Researcher: The target is the transcriptional coactivator p15 (PC4) C-terminal domain-containing protein from unclassified Candidatus Margulisiibacteriota, possibly just one domain of it.

Target sequence: MSDNQIKEIGFIEKNNKSRYVVTTTEWRNNHYFDIREYYVDDGDEWKPTKKGVRLSVEFLPELMDMLKKVEIDTKVKKE

Starting nanobody, numbered sequentially along the chain: QVQLQESGGGLVQPGGSLRLSCAASGLISSNTAMSWYRQAPGKERELVATTFSSSGLTQYADSVKGRFTISRDNAKNTVSLQMNSLKPEDTAVYYCNLLQFRDTTAKSYWGQGTQVTVSS

Computed backbone of the complex, before any changes:
Amino acid sequence: MSDNQIKEIGFIEKNNKSRYVVTTTEWRNNHYFDIREYYVDDGDEWKPTKKGVRLSVEFLPELMDMLKKVEIDTKVKKE
Amino acid sequence: QVQLQESGGGLVQPGGSLRLSCAASGLISSNTAMSWYRQAPGKERELVATTFSSSGLTQYADSVKGRFTISRDNAKNTVSLQMNSLKPEDTAVYYCNLLQFRDTTAKSYWGQGTQVTVSS
Repeated sequence: MSDNQIKEIGFIEKNNKSRYVVTTTEWRNNHYFDIREYYVDDGDEWKPTKKGVRLSVEFLPELMDMLKKVEIDTKVKKE
Repeated sequence: QVQLQESGGGLVQPGGSLRLSCAASGLISSNTAMSWYRQAPGKERELVATTFSSSGLTQYADSVKGRFTISRDNAKNTVSLQMNSLKPEDTAVYYCNLLQFRDTTAKSYWGQGTQVTVSS
């Protein structure tokens, strides 16, 4: 059985039809982190889009350090 | 293939508490997300809380943080939503949702809904 062990870690709802989904995947002894936009069709199936990033989990500590430095101004939310 | 049944809705006074329950049956993988959504009259359905089996993460809408708690019994494929300090704004039909991955896509399943009414 050549199961790609995909694990859904969590998601952030963008709107009723779209979300950012965080997953991890094991493939041939490699471990990947993926954050990606998914879109739901009329049949309640959520499908990945090309809008996303996949990286080896070995880079996650560096990414998380950088994310901690992101400053967010919540007073400037525009549509 | 997957069926969801909600229970525990009803009428409650402001400041009160309710506990919703959702039982899932059918072919259910160990890698799922179970969520509660709600829909008030004239509004779009909104996500309230989610729990993820693989990570153990729980997530909440800002409007319910600190008041609602989602919990899951993986052995029974049951998710519960403890709703405390209820407000009239929490009045809605609450829906259970189960999401499970199949390859790179995921299929979402919905229950029929249970009414929660917060009124004097």

Modeller: Every structure and effect here comes from a computed prediction, not a measurement.

Researcher: True or false: relative to the starting design, our first reference, N31S/A33Y/S54Q is predicted to favor binding.

Modeller: False; it is predicted to disfavor binding strongly. In the reference, CDR1 residue N31 hydrogen-bonds to the backbone of target I6 and E8, A33 grazes target E8, and S54 in CDR2 rests against target K7. Serine may be too short for those bonds and tyrosine too bulky, but the mutant cannot be placed reliably.

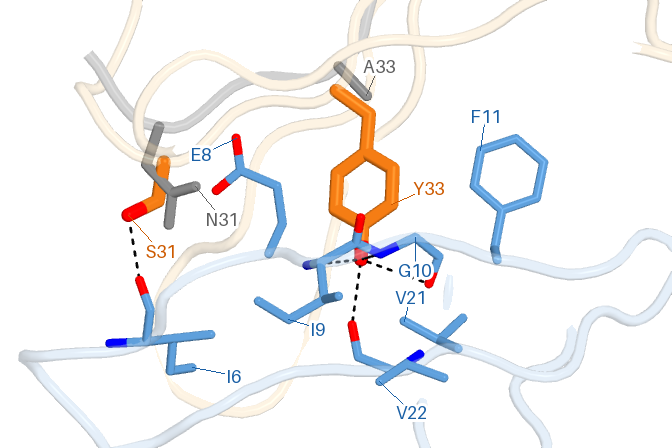
A33Y and N31S near target I6 and E8 to F11, with old side chains gray, new ones orange and target residues blue. Dashes in these pictures mark polar contacts in a single prediction; the description keeps to bonds found in a majority of the models.

Researcher: I'm deciding whether to order S54G/L99I/D103Y. Is it predicted to bind better or worse than the reference?

Modeller: Worse. Glycine removes the side chain beside target K7, isoleucine reshapes the CDR3 residue that meets target W46, and tyrosine adds bulk where D103 only brushes target I6. The mutant's position is uncertain, so contacts cannot tell us which matters.

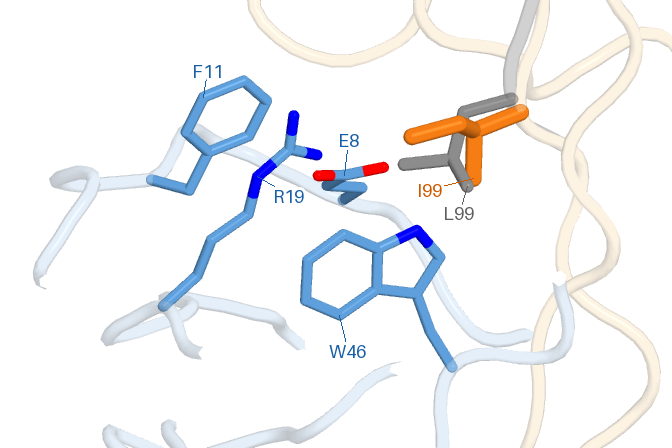
L99I with target E8, F11, R19 and W46.

Researcher: Does S54D/A106G/S108D give better predicted affinity than the reference?

Modeller: No, much poorer, with no dependable binding geometry. Binder A106 and S108 form backbone hydrogen bonds with target W46 and D44, like paired strands. Glycine may loosen that pairing, while the aspartates could be repelled by target E8 and D44.

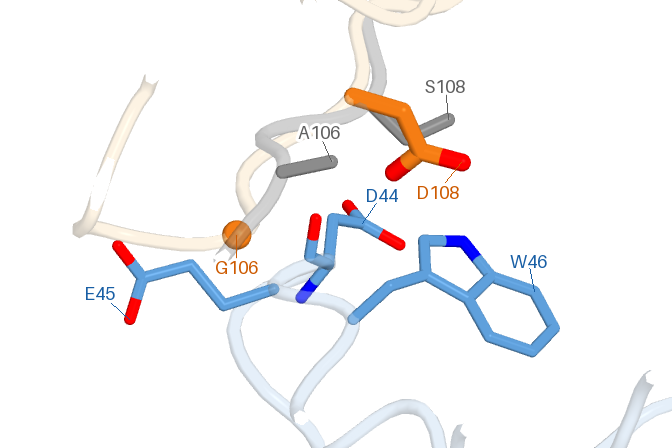
S108D and A106G laid onto the earlier design's pose, beside target D44, E45 and W46.

Researcher: True or false: compared with the reference, L57D/F101L/A106I changes predicted binding very little.

Modeller: False; it deteriorates sharply. Binder F101 lies against target I6, E8, T23 and Y38, a patch that leucine may cover less well. The mutant also enlarges A106 in the paired stretch and adds charge at L57, which skims target I9 and G10. Its own contacts remain unresolved.

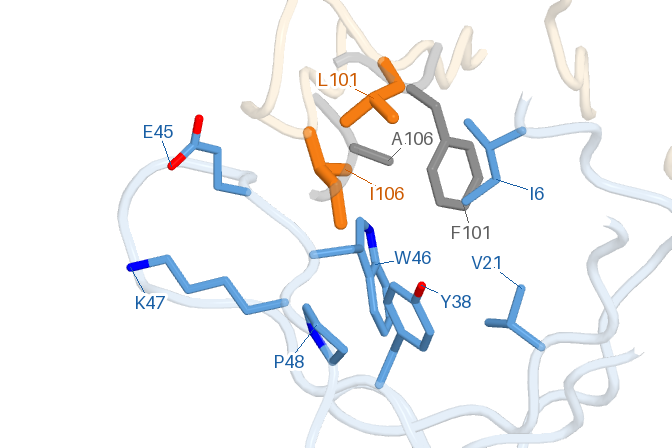
F101L and A106I laid onto the earlier design's pose, with target I6, V21, Y38 and E45 to P48.

Researcher: True or false: F52Y/S54T/L99Q would favor binding in the model.

Modeller: False; modelled binding weakens. Binder F52 covers the target strand from E8 to F11 and here gains a hydroxyl. Threonine adds a branch beside target K7, and glutamine puts a polar group where leucine meets target W46. Losing that hydrophobic contact could hurt, but no clear pose emerges to check.

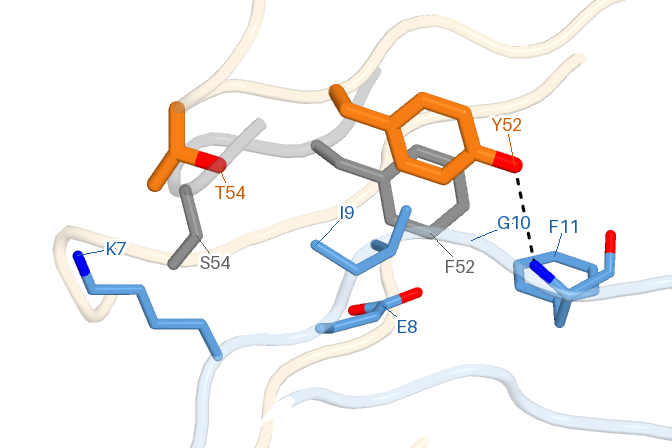
F52Y and S54T along target K7 to F11.

Researcher: Suppose I order S55D/L57K/T104V. Should I expect better or worse binding?

Modeller: Much worse, by prediction. Binder S55 hydrogen-bonds to the backbone of target I9, and aspartate cannot donate a bond as a hydroxyl can. Lysine adds charge nearby. T104 bonds to target Y38 through its backbone, which valine could in principle preserve. The mutant has no trustworthy placement, so the cause stays open.

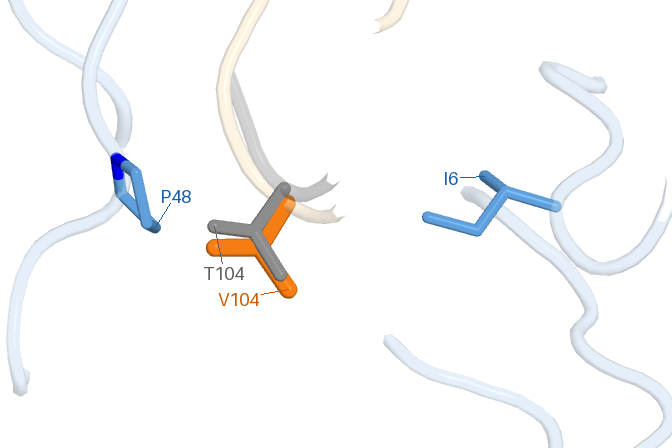
T104V with target I6 and P48.

Researcher: Is affinity predicted to improve with D103R/T104S/T105S?

Modeller: No, it is predicted to fall. This reverses a CDR3 charge near target I6 and trims a methyl from each of the threonines that meet target Y38 and K47. The new arrangement is too uncertain to explain the drop.

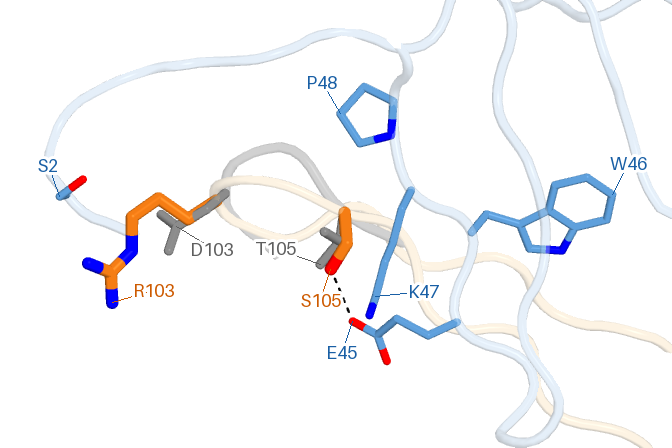
T105S and D103R with target S2 and E45 to P48.

Researcher: True or false: T50S/F101M/S108T leaves predicted binding about the same.

Modeller: False; it declines. Binder T50 loses its methyl beside target F11, the F101 ring becomes a flexible chain, and S108 gains a branch beside target D44. A looser hydrophobic fit is plausible, though the model cannot settle where this mutant sits.

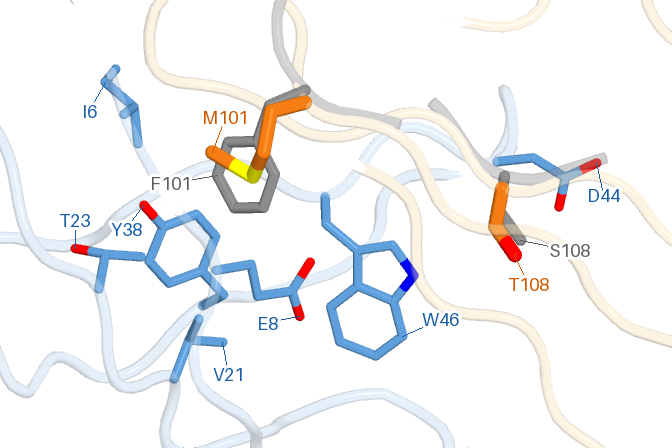
F101M and S108T with target I6, E8, V21, T23, Y38, D44 and W46.

Researcher: True or false: L57V/A106V/S108N is expected to favor binding.

Modeller: False; it is expected to disfavor binding heavily. Binder L57 is peripheral, whereas A106 and S108 pair with target W46 and D44. Valine normally suits strands, so crowding is one possibility, but there is no reliable pose to show it. The starting design remains the reference.

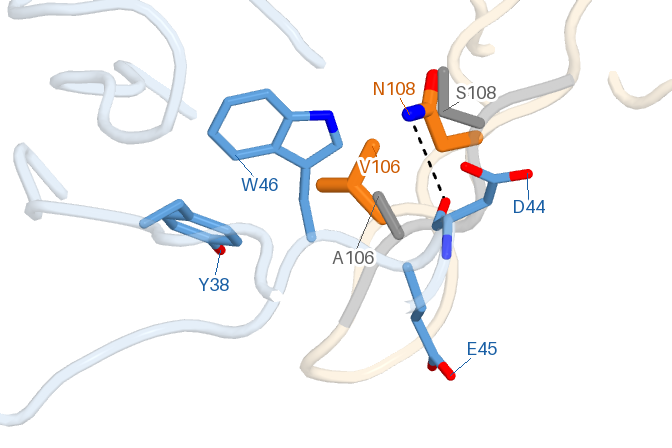
S108N and A106V with target Y38, D44, E45 and W46.

Researcher: What about ordering S54N/D103G/T105S: better or worse in the prediction?

Modeller: Better; predicted binding improves. Binder N54 keeps the contact with target K7 and adds a hydrogen bond to the backbone of target E8, which its longer amide side chain can presumably reach. G103 still only grazes target I6, position 105 shifts from target K47 to E45, and binder L99 now also meets target F11. The mutations share the credit, and this mutant becomes the reference.

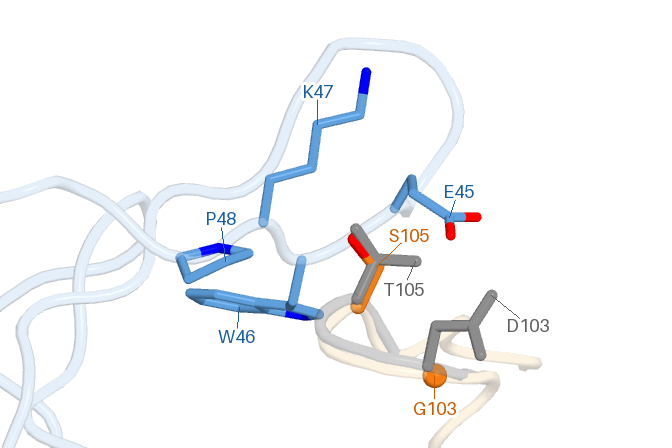
T105S and D103G with target E45 to P48.

Researcher: Does F52H/L99F/S105G give better predicted affinity than this new reference?

Modeller: Yes, better. Binder H52 still covers target E8 to F11, and its polar ring adds a hydrogen bond to E8. F99 keeps target F11 and W46 and extends to R19, aromatic and arginine side chains that suit a flat ring. G105 gives up target E45 and just skims W46 and P48.

Elsewhere, binder framework residue Y37 gains a hydrogen bond to target E13, and binder F101 reaches target V21. That suggests closer seating overall, though no single mutation is isolated. This is now the reference.

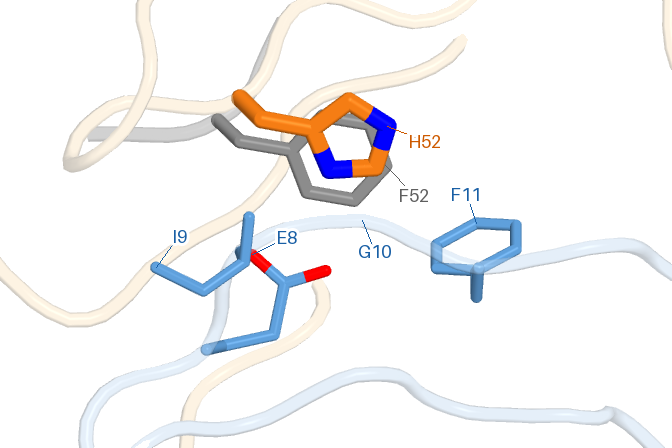
F52H along target E8 to F11.

Researcher: True or false: H52F/F99Q/G105S makes little difference to modelled binding.

Modeller: False; it deteriorates greatly. Binder F52 covers the same strand but loses the hydrogen bond to target E8, and S105 returns to target E45. Q99 hydrogen-bonds to target E8 and R19 yet abandons F11 and W46. The Y37 contact with target E13 and the F101 contact with target V21 also vanish. The new polar bonds apparently cannot offset these losses.

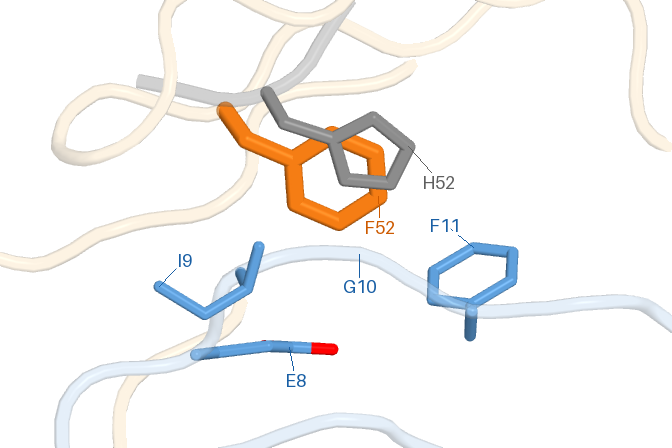
H52F along target E8 to F11.

Researcher: True or false: N31L/T32N/F101M is predicted to favor binding.

Modeller: False; predicted binding drops. Binder L31 still touches target K7, but its nonpolar side chain cannot hydrogen-bond to the backbone of target I6 and E8. Position 32 stays marginal. M101 keeps most of the ring's contacts but loses target V21, which binder F99 picks up. Binder K107 also loses its bond to target G43. The missing hydrogen bonds probably contribute.

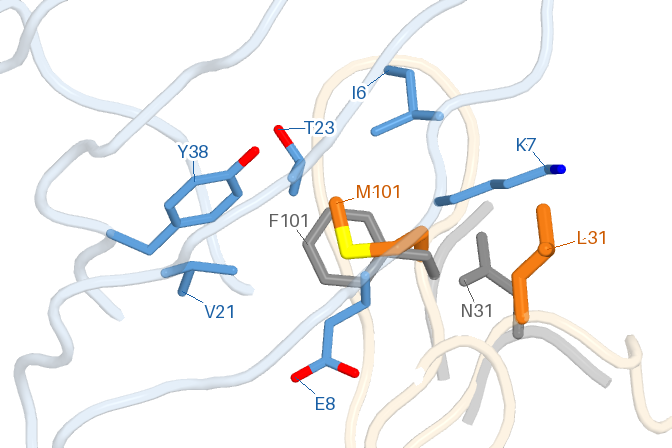
F101M and N31L with target I6, K7, E8, V21, T23 and Y38.

Researcher: If I order N54Y/L57G/F101Y, is the expectation better or worse binding?

Modeller: Far worse is expected. Binder Y54 lies against target K7 and I9 but forfeits the hydrogen bond to the E8 backbone. G57 makes no consistent contact, Y101 loses target V21, and binder T104 leaves target I6. The hydroxyl at 101 may fit this largely hydrophobic patch poorly.

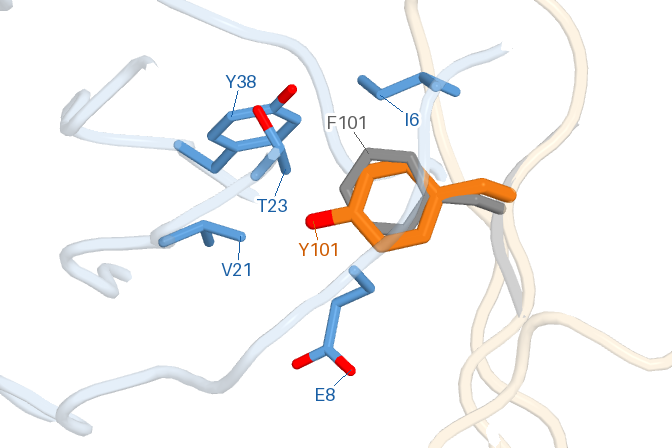
F101Y with target I6, E8, V21, T23 and Y38.

Researcher: Does F99Y/G103A/S108L raise the computed affinity?

Modeller: No, it lowers it substantially. Binder Y99 retains target W46 but loses F11 and R19, so even a similar ring may not seat alike. L108 touches target D44 and W46 without serine's hydrogen bonds to them, and binder Y37 loses target E13. A103 brushes the target's N-terminus and binder R102 meets target D3, apparently little compensation.

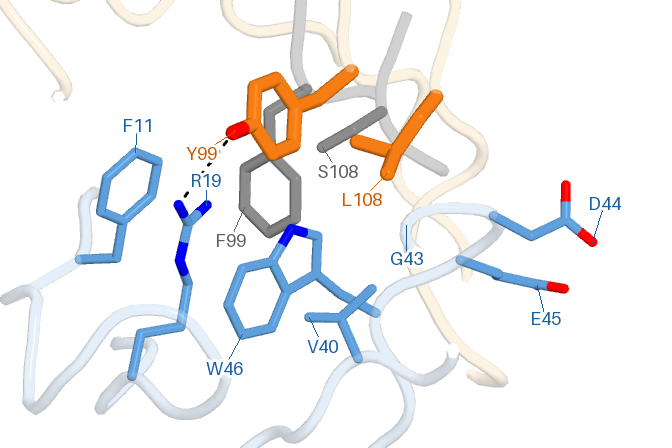
F99Y and S108L with target F11, R19, V40 and G43 to W46.

Researcher: True or false: N31D/G105V/K107I hardly changes predicted binding.

Modeller: False; it falls steeply. In the reference, binder K107 forms a salt bridge with target E45 and a hydrogen bond to the G43 backbone, neither available to an isoleucine side chain. Aspartate at 31 loses the amide donor and brings negative charge near target E8, while valine may restrict the loop at 105. These are inferences, since the mutant finds no convincing placement.

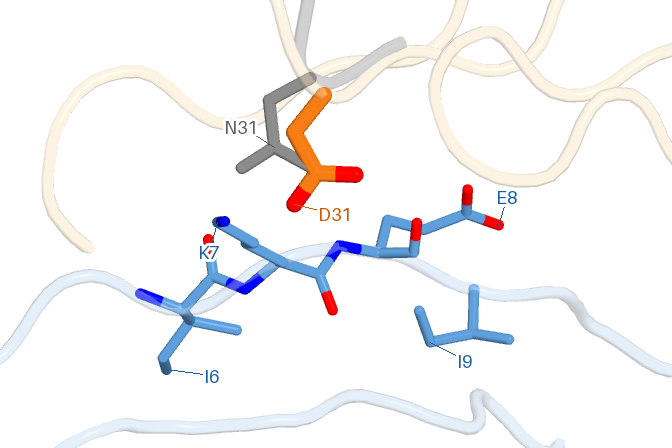
N31D laid onto the earlier design's pose, beside target I6 to I9.

Researcher: True or false: T50M/H52E/F101G would favor binding, as modelled.

Modeller: False; modelled binding suffers badly. Glutamate at 52 puts a like charge where histidine bonds to target E8. Glycine strips away the ring that meets target I6, V21 and Y38, and methionine may crowd target F11. Any could be responsible, as the mutant's geometry is unresolved.

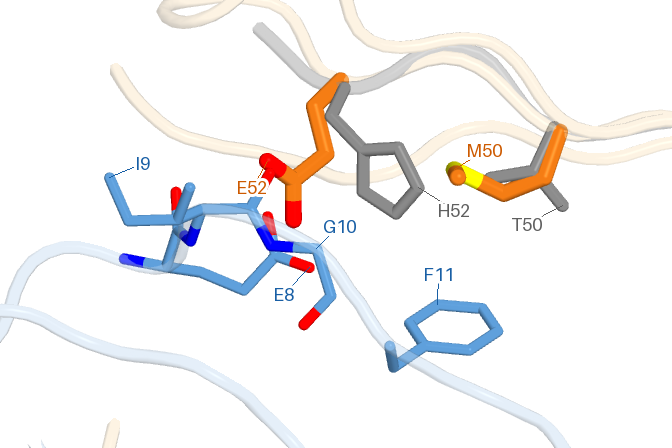
H52E and T50M laid onto the earlier design's pose, along target E8 to F11.

Researcher: I'm considering an order of H52W/K107F/S108M. Better or worse predicted binding?

Modeller: Much worse, with no well-defined pose. Tryptophan may be too large for histidine's place over target E8 to F11. Phenylalanine cannot form the salt bridge with target E45, and methionine lacks serine's hydroxyl beside target W46. The reference stands.

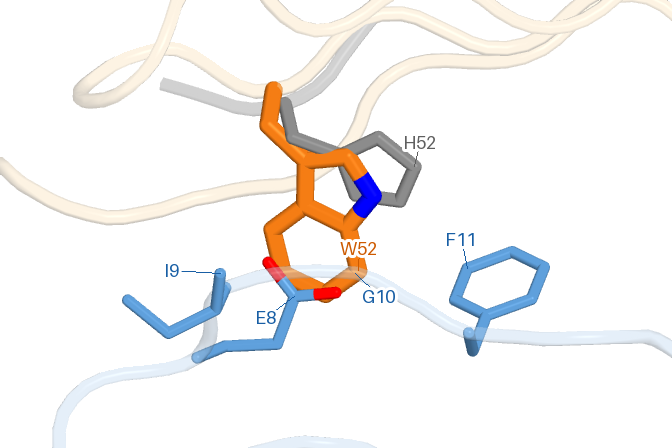
H52W laid onto the earlier design's pose, along target E8 to F11.

Researcher: Which design comes out best overall?

Modeller: The one carrying F52H/S54N/L99F/D103G/T105G relative to the start. It is predicted to bind far better than the starting design, with moderate confidence in its interface.

Final sequence: QVQLQESGGGLVQPGGSLRLSCAASGLISSNTAMSWYRQAPGKERELVATTHSNSGLTQYADSVKGRFTISRDNAKNTVSLQMNSLKPEDTAVYYCNLFQFRGTGAKSYWGQGTQVTVSS

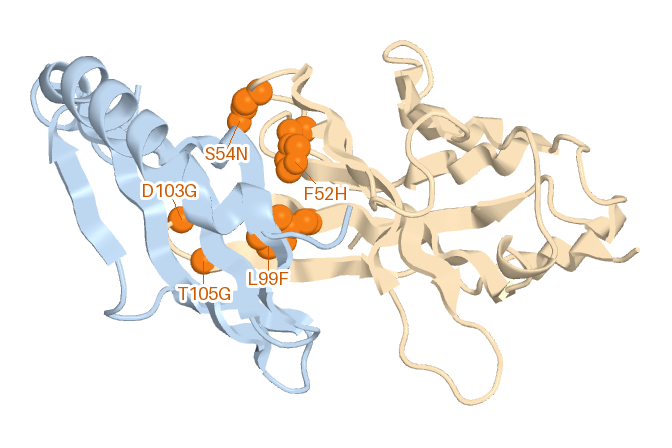
The whole final complex, with the target pale blue, the binder pale orange and side chains that differ from the start as orange spheres.

Researcher: What does this target want from a binder?

Modeller: Along the target strand from I6 to F11, the predictions favor modestly sized polar side chains. Binder N31, N54, S55 and Q59 hydrogen-bond to its backbone, while H52 both covers the strand and bonds to target E8. Nearby, binder Y37 bonds to target E13 and R19.

They also favor phenylalanine at binder 99, against target F11, R19 and W46, and at 101, against target I6, V21, T23 and Y38. Farther along CDR3, they favor glycine at 103 and 105, small A106 and S108 pairing with the backbone of target W46 and D44, and positive K107 facing target E45.

Mutants fare worse in the predictions when they add acids near target E8 or D44, replace either phenylalanine, even with tyrosine, or trade hydrogen-bonding side chains for hydrophobic bulk. Because every mutant combines several mutations, these preferences are inferred from the combinations and are not established for any single position.